Minibinder design against SyrM 1

The target is the HTH-type transcriptional regulator SyrM 1 from Pseudomonadota.

Target sequence: MQSALATLEEALNESEVFDPLQARKTFRMHLSDIGESRFLPELMATLRREAPGTRLEAAPLPHDEIAAALDSGRIDIAIGYLPIVADTQRLSLLSDRYIVLLREGHPFAAQWRTSAGRQGSRGVRSASEGLEALAGLDFAAVRTHSDTLRILQLLQLEGRLRLTVAHFLSLPAIVRASDLGVLMPRSIAQGFVVHGGLEIIEPDFPLRDFTVSLHWSRRFEADPGQQWLRQRVCDLFAAR

Starting binder: GRRSAASFSREELMDLLLEELQELRRELREFDRRARSSDDSEASEEERRRIRELIKEMRLAIEEFMMYMPDY

Co-folded model of the target and the binder:
Amino acid sequence: MQSALATLEEALNESEVFDPLQARKTFRMHLSDIGESRFLPELMATLRREAPGTRLEAAPLPHDEIAAALDSGRIDIAIGYLPIVADTQRLSLLSDRYIVLLREGHPFAAQWRTSAGRQGSRGVRSASEGLEALAGLDFAAVRTHSDTLRILQLLQLEGRLRLTVAHFLSLPAIVRASDLGVLMPRSIAQGFVVHGGLEIIEPDFPLRDFTVSLHWSRRFEADPGQQWLRQRVCDLFAAR
Amino acid sequence: GRRSAASFSREELMDLLLEELQELRRELREFDRRARSSDDSEASEEERRRIRELIKEMRLAIEEFMMYMPDY
Repeated sequence: MQSALATLEEALNESEVFDPLQARKTFRMHLSDIGESRFLPELMATLRREAPGTRLEAAPLPHDEIAAALDSGRIDIAIGYLPIVADTQRLSLLSDRYIVLLREGHPFAAQWRTSAGRQGSRGVRSASEGLEALAGLDFAAVRTHSDTLRILQLLQLEGRLRLTVAHFLSLPAIVRASDLGVLMPRSIAQGFVVHGGLEIIEPDFPLRDFTVSLHWSRRFEADPGQQWLRQRVCDLFAAR
Repeated sequence: GRRSAASFSREELMDLLLEELQELRRELREFDRRARSSDDSEASEEERRRIRELIKEMRLAIEEFMMYMPDY
């Protein structure tokens, strides 16, 4: 039987080795609801293949708690648009923007493309006049994803809101079955479009592109398990 | 009076920013209308200067809006 001191020394040193095929640890991360839909399918497929004994727990944290949670080890990484989170290591994964998701064959989408083509893709009228054309469209919003409402308010289109649902889950089916549009990030919408029945228009909203980033703590920079996880996130999602 | 962002909820800040943007839009339309109808070049220059300041204020308000909007 090893002495208690030797056992303690082994425990202190074991954090220096991570073998994904043998590892049994639980990784913890911050993700928002739509971040889960964007990142977890591919990330979990990779974990099941390369680190089958590990677990992954994702939950949203208040943004002002993220840096402390990373520094204490409560979470291993955070992924999101987190501009107010300071004092973290970060890596840009992708740039995103808001779009309008519509059912495939929506009359508004055809009109939108015809207007853009007549003025060229960079027509001087497309910015402000294109946004006013959105008043011809009806919208849905998701209560747990306030962006879908707040952009309508910004554009003075709140009067065009016809449906508010609590959760994101039903939204693609509702859009497929109706003439309602919904605002969302382009990267999320592209995942829905792949499954058919939906299409995107891209108004020139007065909103800057925003960067979705990976965040971690310098305290765990050299942790082999977290390095492995961060590398997988980079391989899967960082722009080439 | 300026308060720290921590003294307002996210929803309160968004409501205040939306109200500011609505007022800036109204002012911009009024100044643009007057600038087009003015034949006094000095008054027209001052109105154009005011329009540029309003546009700058709108840009800053939209940038602040972006700090609090996306939950991604």

All structures and binding effects here were computed rather than measured, and may be mistaken.

Trial 1. The binder received Glu63→Asp + Pro70→Gln. Glu63, in its second helix, had formed a salt bridge with target Arg208, and Pro70, in its C-terminal tail, had rested against target Tyr81 and Tyr98. The predicted outcome was a large improvement in binding. Asp63 kept the bridge, while Gln70 reached target His63 and hydrogen-bonded through its backbone to target Asp147. Replacing proline frees a backbone NH, which may explain the gain, though neither swap was tested alone. This variant became the template.

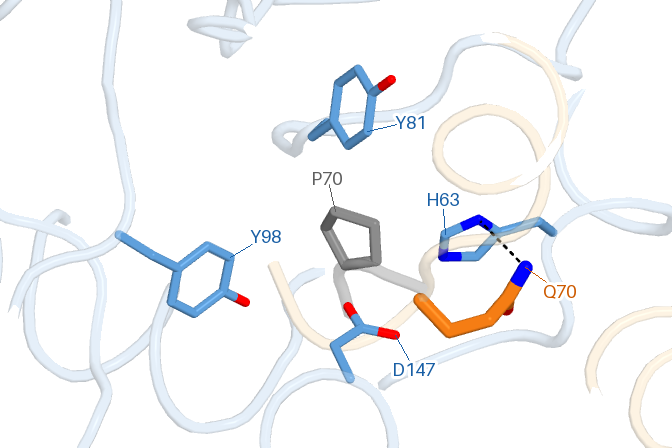
Pro70→Gln beside target His63, Tyr81, Tyr98 and Asp147, with the old side chain gray, the new one orange and target residues blue. Here and below, any dashes link polar atoms that lie close in one sampled model; the text counts only contacts that most of the models share.

Trial 2. The swaps were Arg25→Ser + Met69→Lys + Gln70→His + Tyr72→His. Arg25, in the first helix, had hydrogen-bonded to the backbone of target Leu154. Met69 had touched target Tyr81, Tyr98 and Asp147, Gln70 had met target His63 and Asp147, and Tyr72 had filled a pocket including target Ile34, Pro185, Phe210 and Val212. Against the template, the computed outcome was a heavy loss. No reliable pose emerged, so blame could not be assigned, though disturbing so much of the tail was a plausible cause.

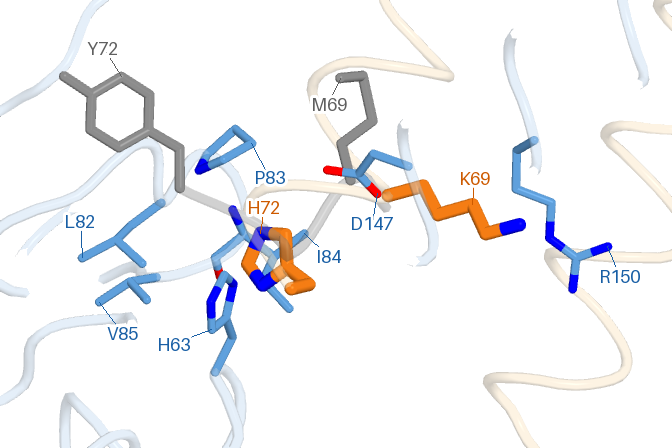
Tyr72→His + Met69→Lys, overlaid on the template's pose, near target His63, Pro83, Ile84 and Asp147.

Trial 3. In Leu21→Val + Met66→Ile, Leu21 had leaned on target Leu154, while Met66 had lain along target Leu207, Arg208 and Phe210, its backbone bonded to target Tyr81. Predicted affinity was sharply reduced. The variant could not be placed with confidence, leaving no contacts to explain this. Both new residues are β-branched, which can suit a helix less well than leucine or methionine.

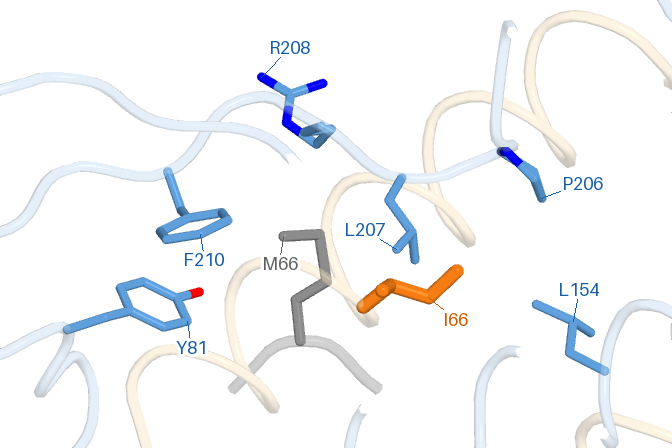
Met66→Ile, overlaid on the template's pose, near target Tyr81, Leu207, Arg208 and Phe210.

Trial 4. Leu18→Ile + Arg25→Trp altered the first helix, where Leu18 had touched target Gln153 and Leu154, and Arg25 had bonded to the Leu154 backbone. Modelled affinity stood above the template's. Ile18 contacted target Arg150 and Gln153, and Trp25 settled against target Ser128 and Leu131. The broad indole ring probably helped by covering additional surface, although its effect was not separated from that of Ile18. Both swaps were carried forward.

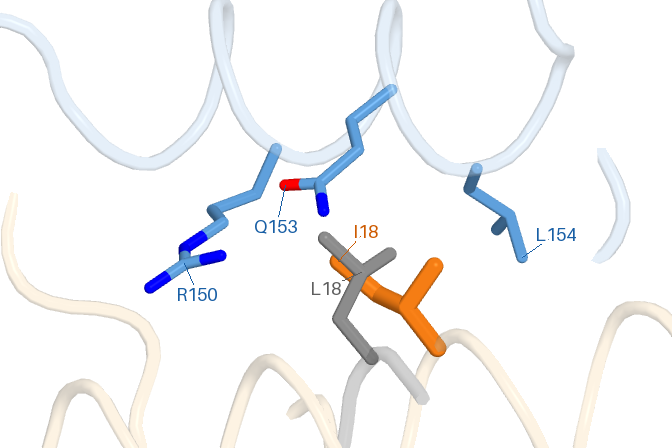
Leu18→Ile with target Arg150, Gln153 and Leu154.

Trial 5. This trial combined Asp15→His + Asp32→Asn + Arg59→Glu + Met69→Ala. Asp15 had paired with target Arg150, Asp32 had no stable partner, Arg59 had sat near the like-charged target Arg208, and Met69 had touched target Tyr81, Tyr98 and Asp147. The variant was predicted to bind less strongly than the template. His15 lost the salt bridge, and Ala69 reached only Tyr81. These losses apparently outweighed new hydrogen bonds from Asn32 to target Arg125 and Ser128, and a contact between Glu59 and target Val124.

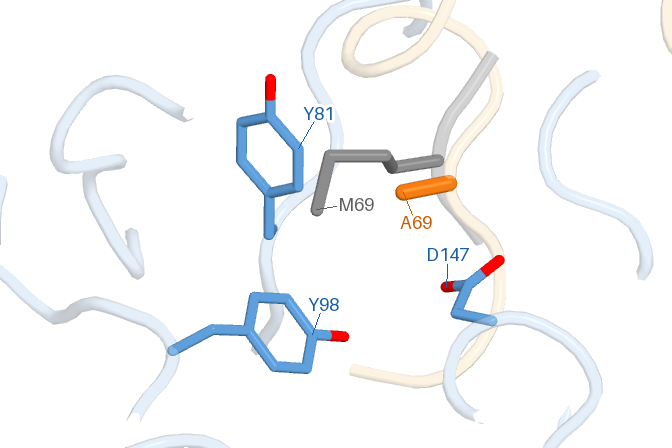
Met69→Ala with target Tyr81, Tyr98 and Asp147.

Trial 6. The swaps were Phe65→Trp + Tyr72→His. Phe65, in the second helix, had pressed against target Arg150 and Leu207, and Tyr72 had occupied its pocket with a hydrogen bond to target Ser187. In the prediction, the pair hurt binding badly. As with the earlier His72 variant, no dependable pose was found. Histidine may be too small and polar for that largely hydrophobic pocket, though the bulkier Trp65 could also have contributed.

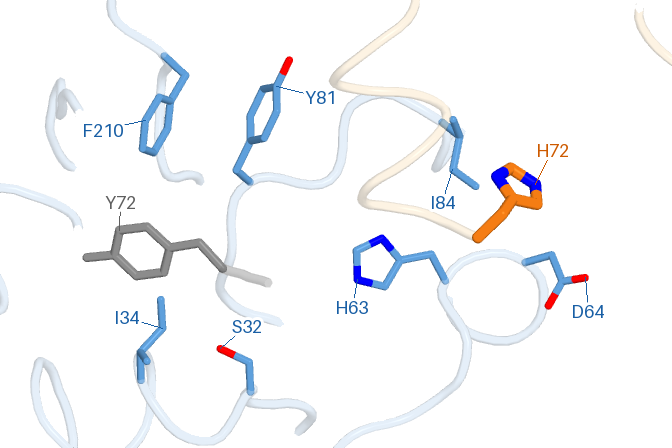
Tyr72→His, overlaid on the template's pose, near target Ser32, Ile34, Tyr81 and Phe210.

Trial 7. The second helix received Ile55→Asp + Met58→Ile + Arg59→Leu + Met66→Gln. Ile55 had made no lasting contact, Met58 had grazed target Pro206, Arg59 had been close to target Arg208, and Met66 had lain along target Leu207, Arg208 and Phe210. The computed outcome was an improvement in binding. Asp55 formed a salt bridge with target Arg125, Ile58 and Leu59 met target Val124, and Gln66 added a hydrogen bond to the Arg208 backbone. A better charge match to this arginine-bearing surface probably contributed, but no single swap could be credited. All four entered the template.

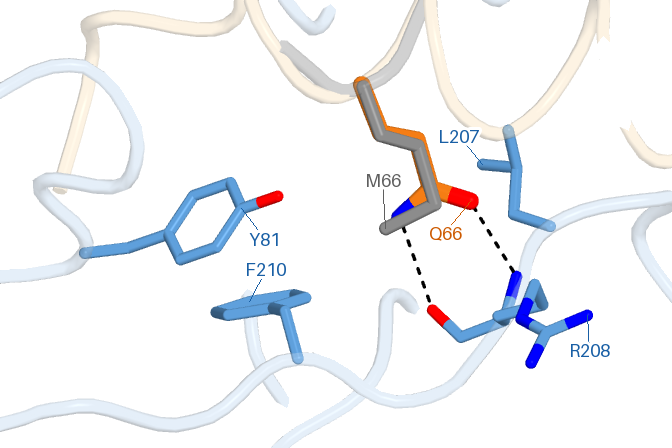
Met66→Gln with target Tyr81, Leu207, Arg208 and Phe210.

Trial 8. Asp15→Asn + Gln66→Tyr replaced the acid paired with target Arg150 and the glutamine bonded to the backbone of target Arg208. Relative to the template, the predicted outcome was a loss. Tyr66 retained that bond and added packing against target Tyr81 and Phe210. Neutral Asn15 bonded to target Gln153 instead, and binder Glu11 also let go of Arg150. Leaving that arginine without its acidic partners was a likely cost.

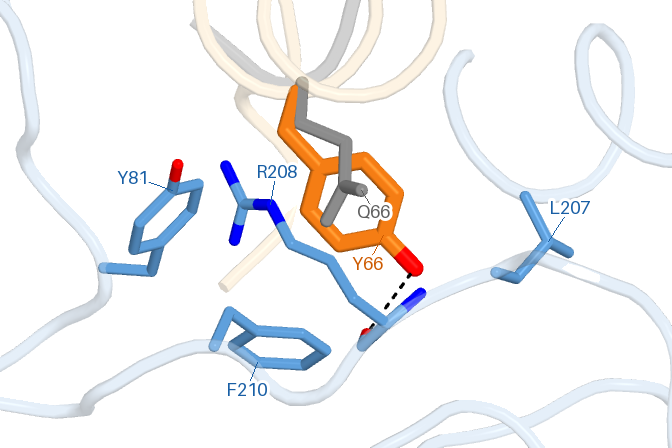
Gln66→Tyr with target Tyr81, Leu207, Arg208 and Phe210.

Trial 9. The swaps were Glu11→Asp + Arg29→Trp + Asp55→Phe + Phe65→Val. Glu11 had paired with target Arg150, Arg29 had touched target Ser128, Asp55 had paired with target Arg125, and Phe65 had covered target Arg150, Leu154 and Leu207. Expected affinity was reduced. Asp11 and Trp29 preserved the old contacts, but neither Phe55 nor Val65 held onto the target. The lost salt bridge and lost aromatic packing were therefore the likelier causes.

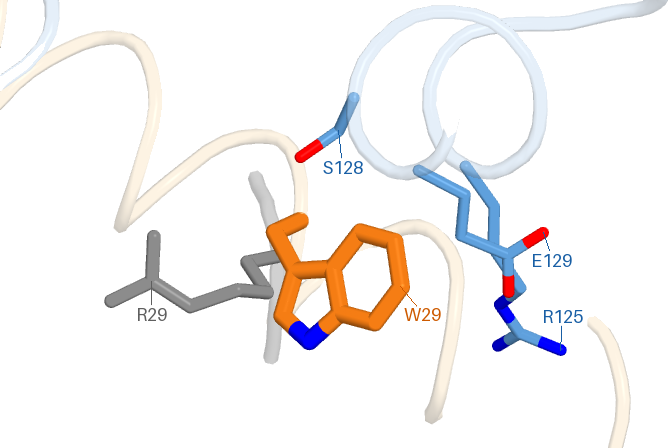
Arg29→Trp with target Arg125, Ser128 and Glu129.

Trial 10. In Asp32→Gln + Met67→Gln, Asp32 had been near the like-charged target Glu129, and Met67 had rested on target Pro83 and Ile84. Predicted affinity stood below the template's. Gln32 gained a hydrogen bond to target Ser128, but Gln67 kept only Pro83, and binder Trp25 shifted away from target Val124, Ala127 and Leu154. A polar amide probably suited the hydrophobic Pro83 and Ile84 less well than methionine had.

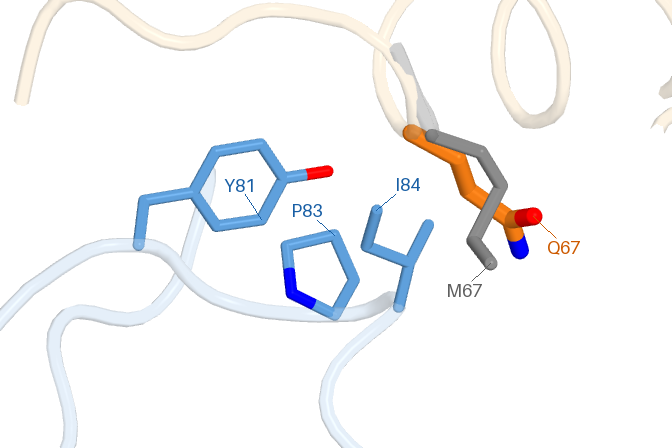
Met67→Gln with target Tyr81, Pro83 and Ile84.

Trial 11. Ile51→Trp + Ile62→Tyr enlarged two residues of the second helix. Ile51 had only brushed target Arg125, and Ile62 had sat against target Pro206. The variant was modelled as binding far less strongly than the template. Trp51 merely grazed target Ser128, while Tyr62 spread over target Leu154, Pro206 and Leu207. Binder Gln22 and Trp25 lost hydrogen bonds to the target backbone, so the added bulk may have displaced the first helix.

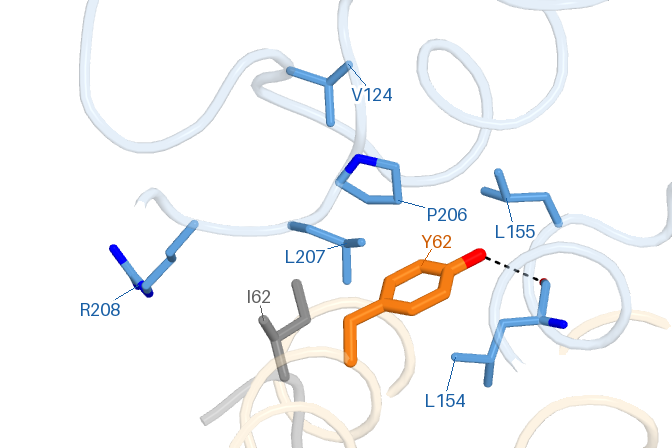
Ile62→Tyr among target Val124, Leu154, Pro206 and Leu207.

Trial 12. The swaps were Ile18→Ala + Gln66→Tyr. Ile18 had touched target Arg150, Gln153 and Leu154, and Gln66 had run along target Leu207 and Arg208. The prediction was that they hurt binding severely. Ala18 reached only Gln153, binder Gln22 lost its bonds to the target backbone, and Tyr66 traded Leu207 for target Phe210. The decline exceeded that of the other Tyr66 variant, suggesting that position 18 needed a sizeable hydrophobic side chain.

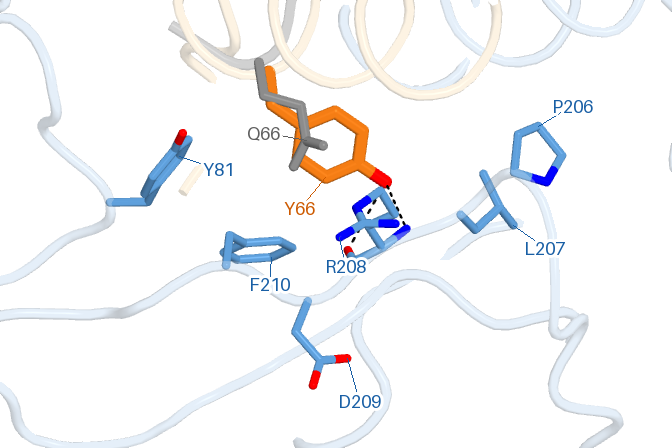
Gln66→Tyr beside target Tyr81 and the stretch from Pro206 to Phe210.

Trial 13. The binder received Ile62→Val + Tyr72→Arg. Ile62 had contacted target Pro206, and Tyr72 had been enclosed by target Ile34, Gly35, Asp96, Pro185, Phe210 and Val212. The predicted outcome was a decline in binding. Val62 only skimmed the target. Arg72 kept the backbone pairing with target Tyr81 and touched Phe210, but lost the rest of the pocket and the bond to target Ser187. A flexible, charged side chain was probably a poor substitute for the ring.

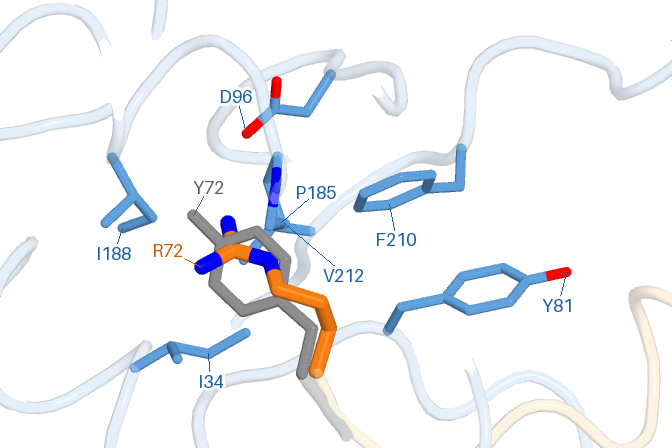
Tyr72→Arg with target Ile34, Tyr81, Asp96, Pro185, Phe210 and Val212.

Trial 14. In Leu21→Ala + Ser44→Ala, Leu21 had leaned on target Leu154, whereas Ser44, in the second helix, had no regular target contact. Compared with the template, the computed outcome was a gain. Ala21 hardly reached Leu154 and Ala44 remained off the interface, but binder Trp25 now touched target Leu131 and bonded to the backbone of target Ala127. Alanine favors helices, and the smaller residue at 21 may have let Trp25 settle differently. Both swaps joined the template.

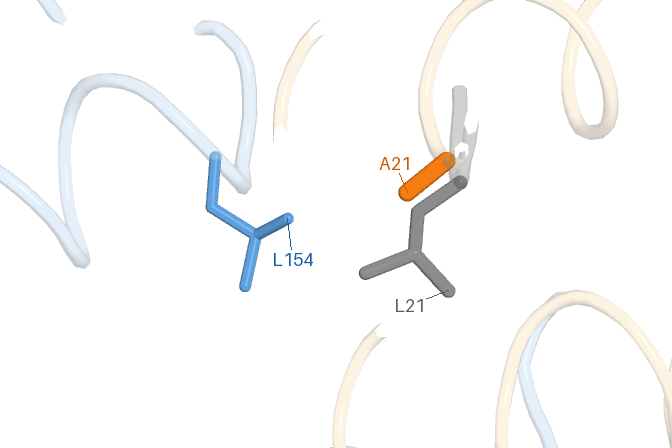
Leu21→Ala with target Leu154.

Trial 15. Arg10→Pro + Glu11→Ala changed the beginning of the first helix. Arg10 had brushed target Ser146 and Asp147, and Glu11 had made a salt bridge and a backbone hydrogen bond with target Arg150. Predicted affinity was essentially unchanged, and the template stayed. Pro10 grazed target Ile84, and Ala11 scarcely touched Arg150. The Glu11 bridge thus seemed dispensable, perhaps because binder Asp15 still paired with that arginine.

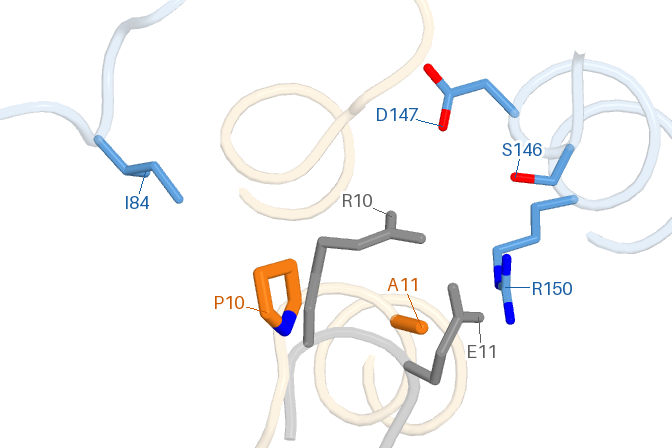
Glu11→Ala + Arg10→Pro with target Ile84, Ser146, Asp147 and Arg150.

Trial 16. The swaps were Arg10→Pro + Ser38→Thr. Arg10 had lightly touched target Ser146 and Asp147, while Ser38, in the loop between the helices, had no steady partner. Modelled affinity stood about level with the template's, and neither swap was kept. The new residues made no lasting target contact. Binder Glu11 lost its salt bridge to target Arg150, again at little apparent cost.

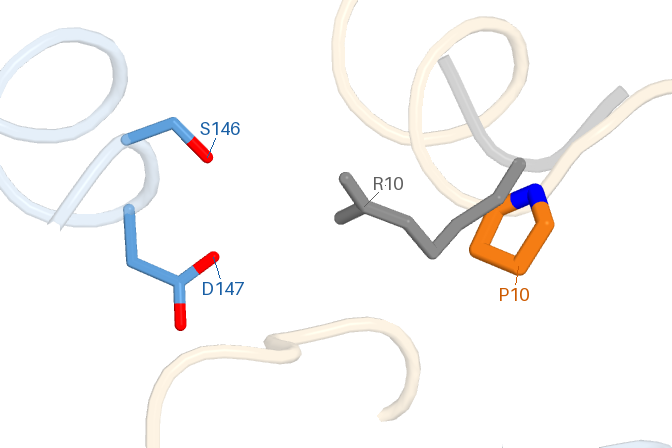
Arg10→Pro with target Ser146 and Asp147.

Trial 17. In Glu11→Leu + Gln66→Asn, Glu11 had paired with target Arg150, and Gln66 had lain against target Leu207 and Arg208, bonding to the latter's backbone. The variant was predicted to bind much less strongly than the template. Leu11 rested against Arg150, while Asn66 retained only its backbone bond to target Tyr81. Since losing Glu11 had been tolerated before, the likelier cause was that asparagine, one carbon shorter than glutamine, could not reach Leu207 and Arg208.

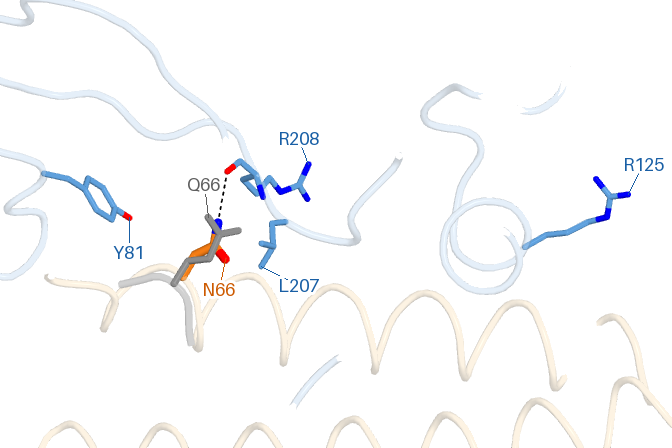
Gln66→Asn with target Tyr81, Arg125, Leu207 and Arg208.

The best design was the template from trial 14, carrying Leu18→Ile + Leu21→Ala + Arg25→Trp + Ser44→Ala + Ile55→Asp + Met58→Ile + Arg59→Leu + Glu63→Asp + Met66→Gln + Pro70→Gln. It was predicted to bind far better than the starting binder, with a confidently modelled interface.

Final binder: GRRSAASFSREELMDLLIEEAQELWRELREFDRRARSSDDSEAAEEERRRIRELDKEILLAIDEFQMYMQDY

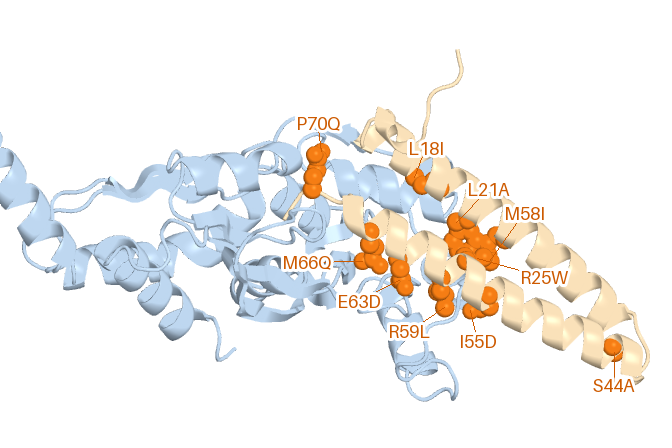
The final complex, with the target pale blue, the binder pale orange and side chains that differ from the start as orange spheres.

The predictions favored a binder anchored by its tail. Tyr72 filled the pocket around target Ile34, Pro185, Phe210 and Val212, with hydrogen bonds to target Asp96 and Ser187. Met69 lay against target Tyr98, and the backbone of Gln70 and Asp71 bonded to target Asp147. Along the helices, the predictions favored hydrophobic residues of matching size: Ile18 and Phe65 at target Leu154, Trp25 at target Ala127 and Leu131 with a small Ala21 nearby, Leu59 and Ile62 at target Pro206, and Met67 at target Pro83 and Ile84.

Among polar residues, they favored Gln66, long enough to reach the backbone of target Arg208, and acids facing the target's arginines, with Asp15 at Arg150 and Asp63 at Arg125 and Arg208. Asp55 ended up hydrogen-bonded to target residues Ser126 to Ser128, while binder positions 10, 11 and 38 appeared more forgiving. Although swaps were always tested in combination, the predictions argued against replacing Tyr72, neutralizing Asp15, shrinking Ile18 or Met69, resizing Ile62 or Phe65, and putting a shorter, β-branched or aromatic residue at position 66.